# Reading the interface between a minibinder and a metallopeptidase

The target is an actinomycete metallopeptidase, possibly just one domain of it: MNFPSFDWFSQHCLEPRGQQFAVLPEEQNSDYESGIVDINGEHWRIRTARITPTKAGAFVAVWRRNADGETEPFPADEAVSGLMVFVVDGHRRGCFRFTSERLAELGITRGNRSPGKRGFRLYPSWCEDLNPTAARAQAAQASSFSVLNANGAA

The starting binder has 68 residues: DDDEEVVLRNKETGEERRYTKDNSSFGSSSPSSVTPFDDAEDILEFILSVLRSQGPESKYNVPKERRQ

Structure prediction before any mutation:
């Protein structure tokens, strides 16, 4: 399994800063470059979101199978630092870095605050003219988003 | 197109299942416990993620979207 987005990120953002990393693939959600990365002892789930033809933003799947084989959201109490989602849109690159607390606040992970989501849509800062619902989502996501370029994170 | 939907057809039986943004039960036996998706485009992306996790020979085809 290949990780083009994480490889780009590690090459331009981690290696120049001397950060150590390792990637373990996840089979679930493989269309989304799914894995767990260790970055300096912190464990992050990674995905690359998919651009779709008729909507702004990008979609990401964030589900696992339970013991019965059914899909379910990830639990809020999982022992990871959070979720990193890469978005590549033409020549633009960005990364959403959601801490575990932020995921729970946004209702993505399952716990006391929310049943969770098995997928959701991301709106990078470069998305303009969004309808009100999408604009609210973009605003809620903005603190977790960074534009990436060849000279490092913007 | 107020009521977009995704239609899955079982290759073996011909049975069809229909999903809208308010009914995203695919892959779950407890559909009322899951958060709805925004629209049919997101439902389709989710469904494709599940079907592809089962390998290249899924029981279901994704036919053309139906419109009202």
């Amino acid at each position: 399994m290949n990780f083009p987005s994480f490889d780009w990120f590690s090459q331009h953002c981690l290696e120049p800063r001397g950060q150590q990393f390792a990637v373990l693939p996840e089979e679930q959600n493989s269309d989304y470059e799914s894995g767990i990365v260790d970055i300096n002892g912190e464990h992050w789930r990674i995905r690359t979101a998919r651009i779709t033809p008729t909507k702004a933003g990008a979609f990401v799947a964030v589900w696992r199978r339970n013991a019965d084989g059914e899909t379910e959201p990830f639990p809020a109490d999982e022992a990871v630092s959070g979720l990193m989602v890469f978005v590549v849109d033409g020549h633009r690159r960005g990364c959403f870095r959601f801490t575990s607390e932020r995921l729970a606040e946004l209702g993505i992970t399952r716990g006391n605050r929310s049943p969770g989501k098995r997928g959701f849509r991301l709106y990078p800062s470069w998305c303009e003219d969004l309808n009100p619902t999408a604009a609210r989502a973009q605003a809620a996501q903005a603190s977790s988003f960074s534009v990436l370029n060849a000279n490092g994170a913007a | 197109d107020d009521d977009e939907e995704v239609v899955l057809r079982n290759k073996e039986t011909g049975e069809e299942r229909r999903y809208t943004k308010d009914n995203s039960s695919f892959g779950s036996s407890s559909p009322s416990s899951v958060t709805p998706f925004d629209d049919a485009e997101d439902i389709l992306e989710f469904i494709l993620s599940v079907l592809r996790s089962q390998g290249p020979e899924s029981k279901y085809n994704v036919p053309k979207e139906r419109r009202q």

The site centres on the target's strand residues F59 and T71 and loop residue W63, bordered by basic R50, K55, R65, R118 and R121. The binder meets it with a long loop followed by a helix. Every structure and outcome here is computed, and none is measured. Each candidate makes substitutions in the binder and is compared with the incumbent, the best design so far.

## The loop and the start of the helix

For S28→W/E41→S, the predicted outcome is a loss of affinity. Binder S28 only grazes the target, whereas E41 hydrogen-bonds to target T52 and T54 and rests against K55. The candidate cannot be placed reliably, so either a shortened side chain at 41 or a bulky tryptophan could be responsible.

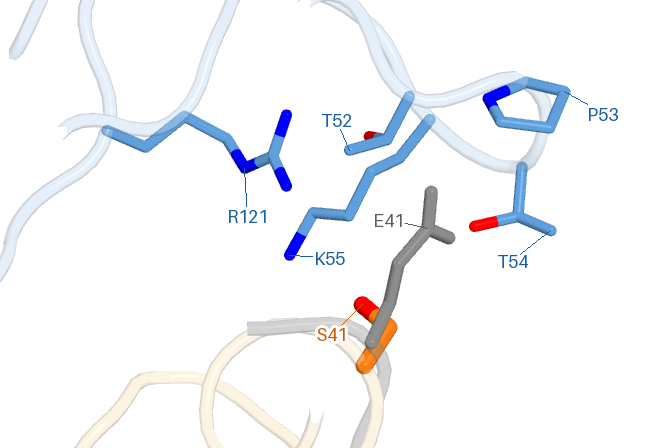
E41→S near target T52, T54, K55 and R121, with the old side chain gray, the new one orange and target residues blue. Here and below, any dashes link polar atoms that lie close in one sampled model; the discussion ignores those that don't recur across predictions.

The affinity of F26→Y/D42→W probably sinks below the incumbent's. Binder F26 bonds to target R118 through its backbone, while D42 forms salt bridges with target K55 and R121. Tryptophan cannot supply that charge, though without a trustworthy pose the tyrosine remains a suspect too.

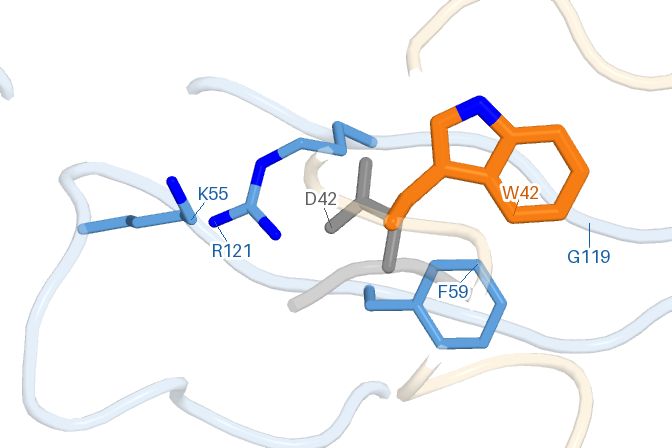
D42→W near target K55, F59 and R121.

The model says S28→T strengthens the interface. Like serine, threonine only brushes target E70 and R118, now also T71. Further along, binder V34 gains packing against target P73 and F37 against R118, while T35 gains a backbone-to-backbone bond with target G116. The branched side chain may steady the loop. This candidate becomes the incumbent.

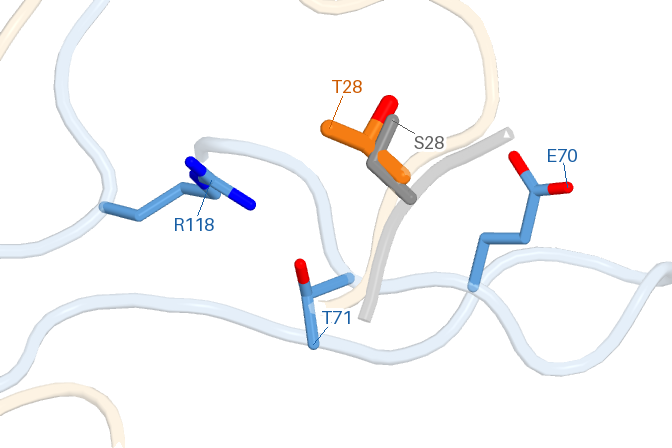
S28→T near target E70, T71 and R118.

S33→Q/Q54→R is predicted to make the binder stickier. Position 33 trades a backbone bond to target R110 for a glancing touch on P115, and position 54 loses its faint contact with target R65. Binder E57 gains a salt bridge to R65, but the new V34 and F37 packing disappears. These contacts do not clearly explain the gain. Both substitutions are kept.

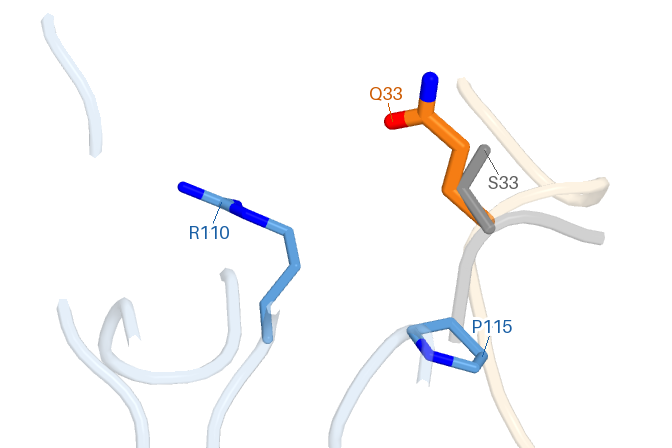
S33→Q near target R110 and P115.

With D39→E/P56→E, affinity will probably increase. The longer acid at 39 keeps the salt bridge to target K55 and also reaches R121, which binder D38 now packs against and hydrogen-bonds through the target backbone. Binder D42 loses its bridge to K55, and E57 its bridge to R65. E56 makes no lasting contact, so the extra reach at 39 is a plausible but unproven cause. Both are carried forward.

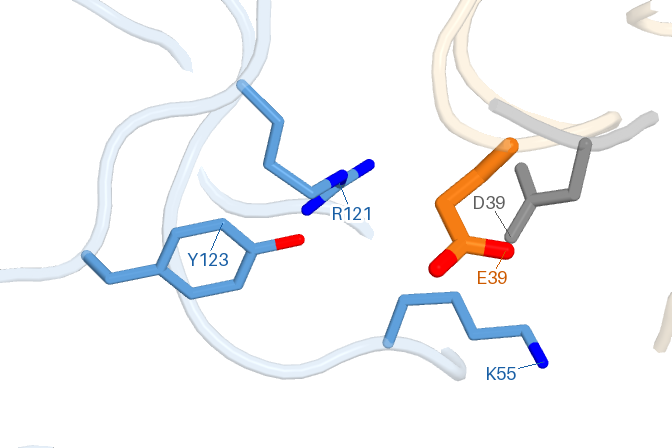
D39→E near target K55, R121 and Y123.

For T28→I/E41→K, the prediction is a large loss of affinity. Isoleucine packs against target R118, but lysine retains only a hydrogen bond to target T54, giving up E41's contacts with T52 and K55 and its salt bridge to R121. A positive charge probably suits this basic patch poorly, although I28 may contribute.

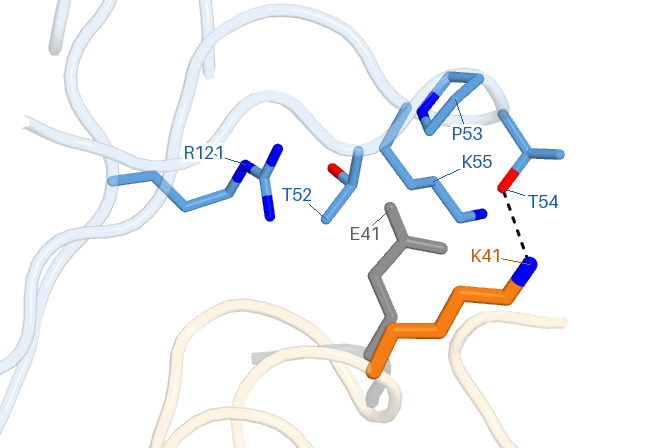
E41→K near target T52, T54, K55 and R121.

The affinity of D38→E probably stays level with the incumbent's. Glutamate still lies against target R121 and exchanges the bond to its backbone for a salt bridge with target K117. The trade appears even, and D38 stays.

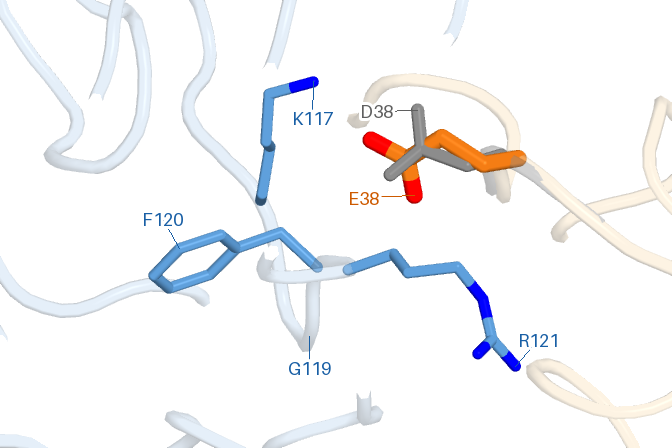
D38→E near target K117, F120 and R121.

The model has S24→V/D38→E weakening the interface sharply. Valine preserves the backbone bond to target R118, and E38 again pairs with target K117, though it no longer packs against R121. Binder S29 loses its hydrogen bonds to target E70. Since D38→E alone is neutral, the inference is that valine, by itself or in this combination, disturbs the loop.

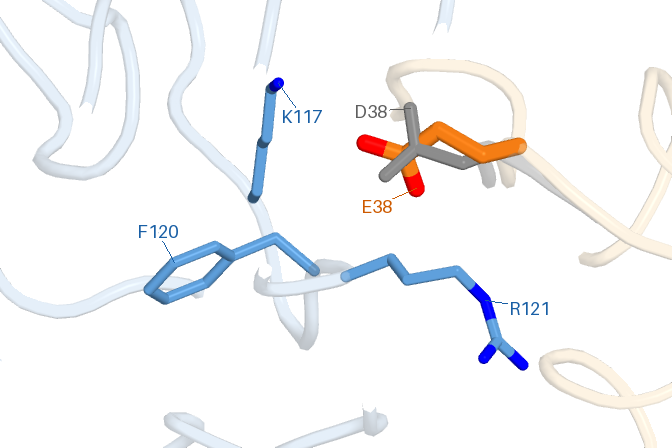
D38→E near target K117, F120 and R121.

S29→D/D42→S is expected to leave the binder far less sticky. In the incumbent, S29 hydrogen-bonds to target E70, and D42 pairs with target R121. No dependable pose emerges, but chemistry suggests liabilities on both sides: an acid facing an acid, and a salt bridge removed.

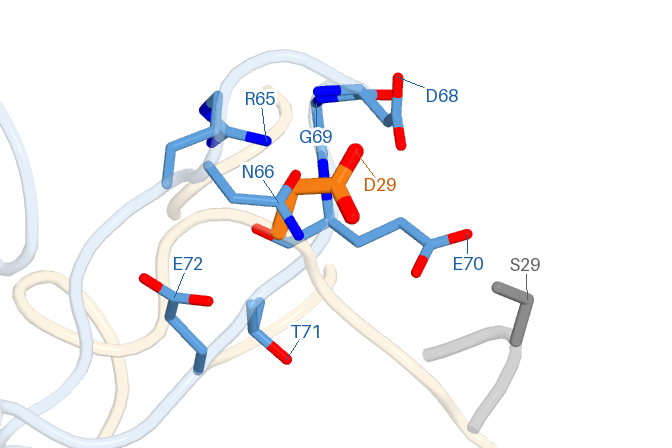
S29→D laid onto the earlier design's pose, near target R65, E70 and T71.

## The aromatic patch and its border

With S53→D, affinity will probably stay put. Aspartate keeps the packing against target W63, adds target Q28 and turns a hydrogen bond to target R65 into a salt bridge. The cost of stripping water from a charged group may cancel the benefit. The incumbent keeps S53.

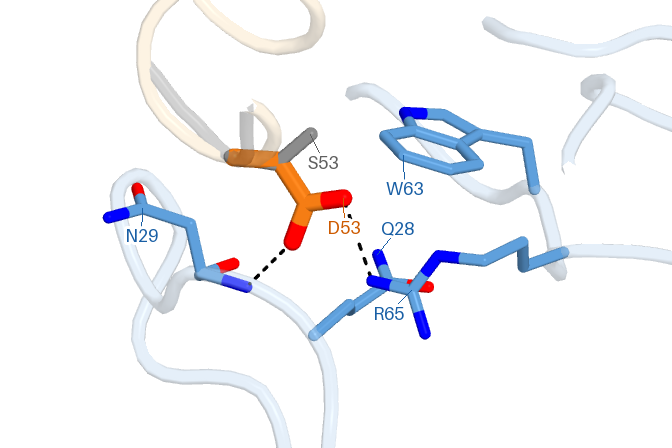
S53→D near target Q28, W63 and R65.

For F37→G/S53→Y, the predicted outcome is a steep drop in affinity. Tyrosine maintains the contacts with target W63 and R65, but glycine gives up F37's packing against target F59 and G119. The binder shifts, and its F26 and G27 lose their backbone bonds to target R118 and T71. A missing hydrophobic anchor could explain this, as could the added bulk at 53.

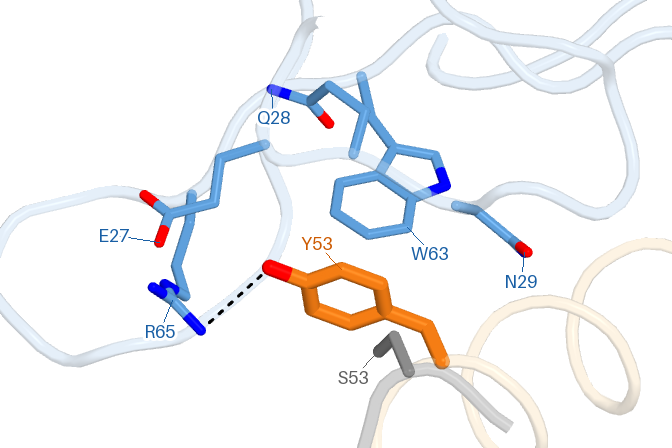
S53→Y near target Q28, W63 and R65.

The affinity of E39→R/F46→K probably falls far below the incumbent's. Binder E39 pairs with target K55, and F46 nestles among target F59, W63, T71 and R118. The candidate's placement is uncertain, but it would bring a positive charge both to a basic patch and to an aromatic surface.

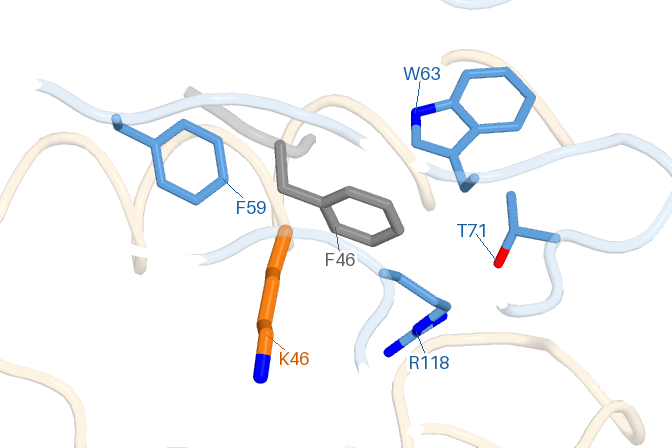
F46→K laid onto the earlier design's pose, near target F59, W63, T71 and R118.

## The periphery

The model says D1→E leaves the interface about as strong as before. The terminal aspartate only skims target K55, and glutamate finds no stable partner, so little seems to depend on this contact. D1 remains.

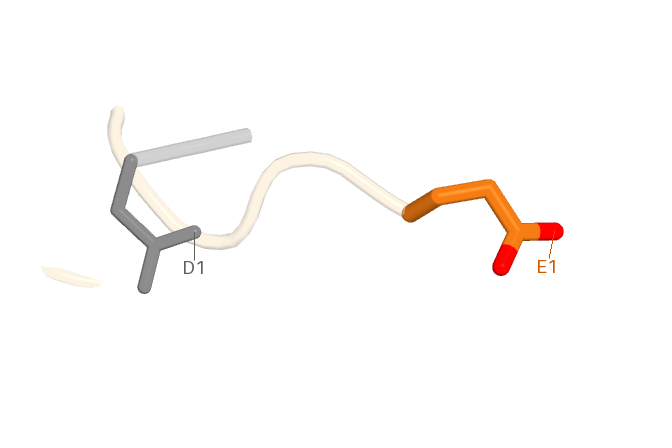
D1→E, with the old binder laid onto the new pose and no target residue close enough to draw.

S30→D/I43→V makes the binder stickier, by prediction. Neither position holds a steady contact with the target before or after. Binder V34 even loses packing against target R118, and E41 its bond to the backbone of target K55. The contacts do not explain the gain; added negative charge near a basic site, or a change in the binder's own shape, might. This becomes the incumbent.

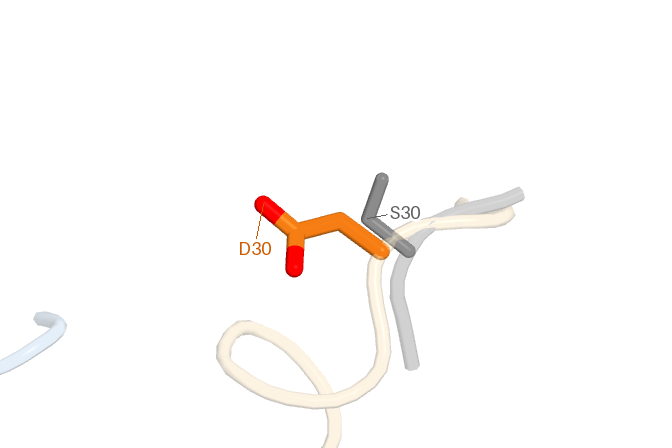
S30→D, with no target residue close enough to draw.

## The helix and the basic rim

With E41→Q/F46→Q, affinity will probably decrease greatly. Glutamine at 41 can hydrogen-bond but cannot preserve the salt bridge to target R121, and at 46 it replaces the ring lying against target F59 and W63. The pose is too uncertain to show which matters more.

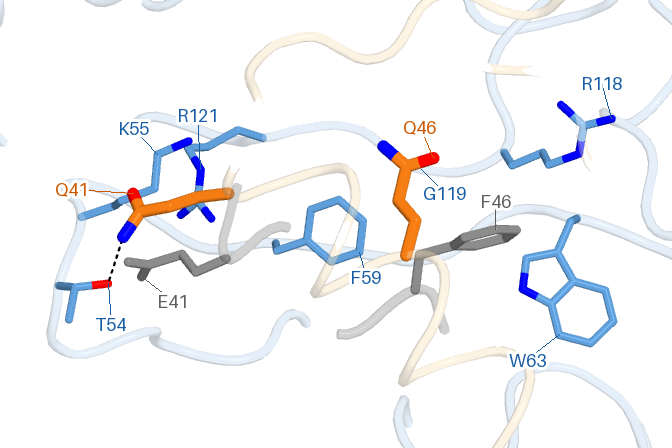
E41→Q/F46→Q near target K55, F59, W63, R118 and R121.

For D38→S/L48→E, the prediction is essentially no change in affinity. Serine still packs against target R121 without bonding to its backbone, and position 48 loses a marginal contact with target D31. Binder E41 loosens its hold on target T54, and S49 loses its bond to target W63. Position 38 again seems tolerant, but neither substitution is kept.

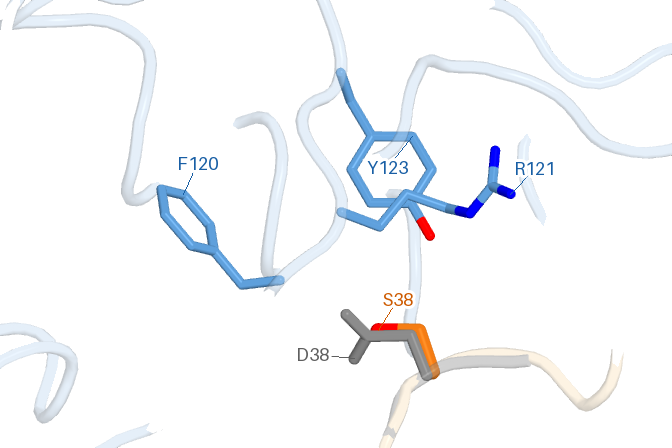
D38→S near target F120, R121 and Y123.

The affinity of E39→K/E45→N probably drops well below the incumbent's. The original glutamates form salt bridges with target K55 and R50, respectively, and E45 also lies against target T52 and F59. No reliable pose is found, but reversing one charge and removing the other plausibly spoils the match to the basic rim.

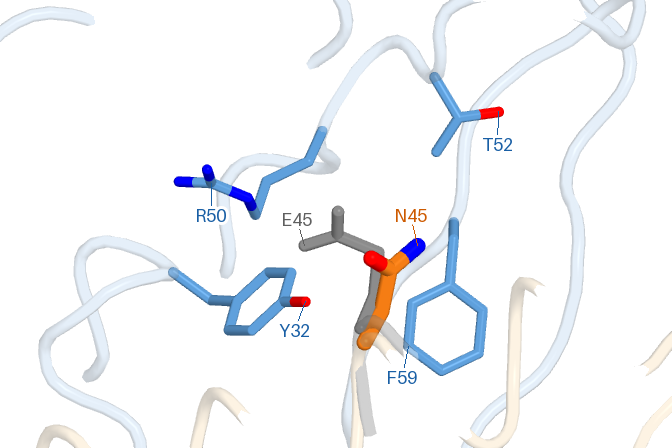
E45→N laid onto the earlier design's pose, near target Y32, R50, T52 and F59.

The model says E39→D/R54→P weakens the interface. Aspartate keeps the bridge to target K55 but no longer reaches R121, and binder D38 loses its hold on R121 as well. Proline removes a positive charge near target R65 and packs against target E27, Q28 and S30, yet it may strain the helix. The result fits a preference for glutamate at 39 without isolating it.

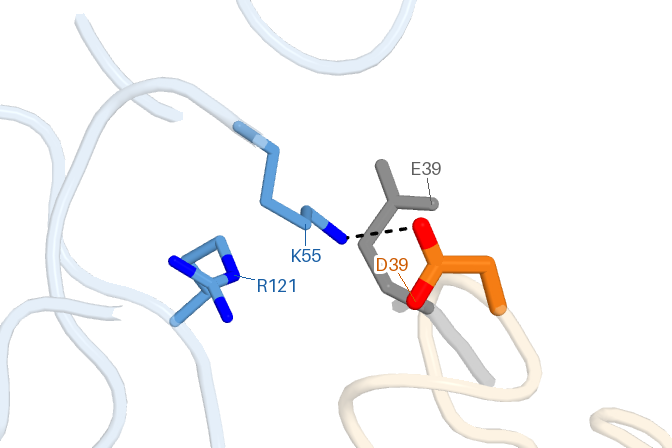
E39→D near target K55 and R121.

## What the target wants

The best design carries S28→T/S30→D/S33→Q/D39→E/I43→V/Q54→R/P56→E. It is predicted to bind far better than the start, with a confidently modelled interface.

Its sequence is: DDDEEVVLRNKETGEERRYTKDNSSFGTSDPSQVTPFDEAEDVLEFILSVLRSRGEESKYNVPKERRQ

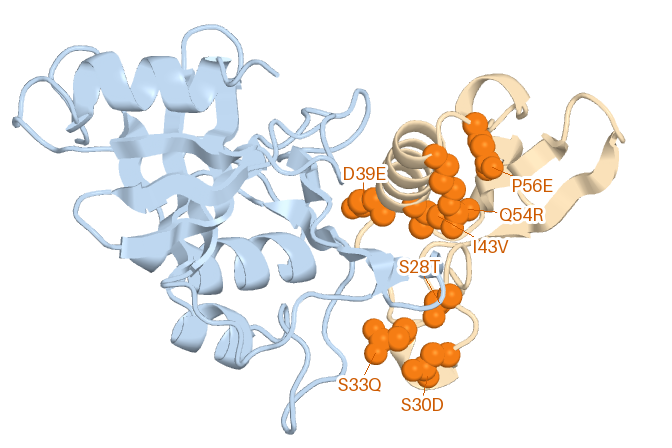
The final complex, with the target pale blue, the binder pale orange and side chains that differ from the start as orange spheres.

The predictions favor a hydrophobic centre with an acidic edge. Binder F37 and F46 cover target F59, while F46 and V50 lie against target W63 and T71. Binder E39, E41, D42 and E45 meet the target's K55, R121 and R50, and E41 also hydrogen-bonds to target T52 and T54. Most of these positions change only in paired substitutions, so their individual importance is inferred.

In the binder's loop, the predictions favor serine at 24, threonine at 28 and serine at 29, preserving the backbone bonds to target R118 and T71 and the hydrogen bonds to target E70. Positions 1, 38 and 53 accept some variation. The changes to avoid are positive charges at 39 or 41, removal of the acids at 41, 42 or 45, loss of the rings at 37 or 46, and probably proline at 54.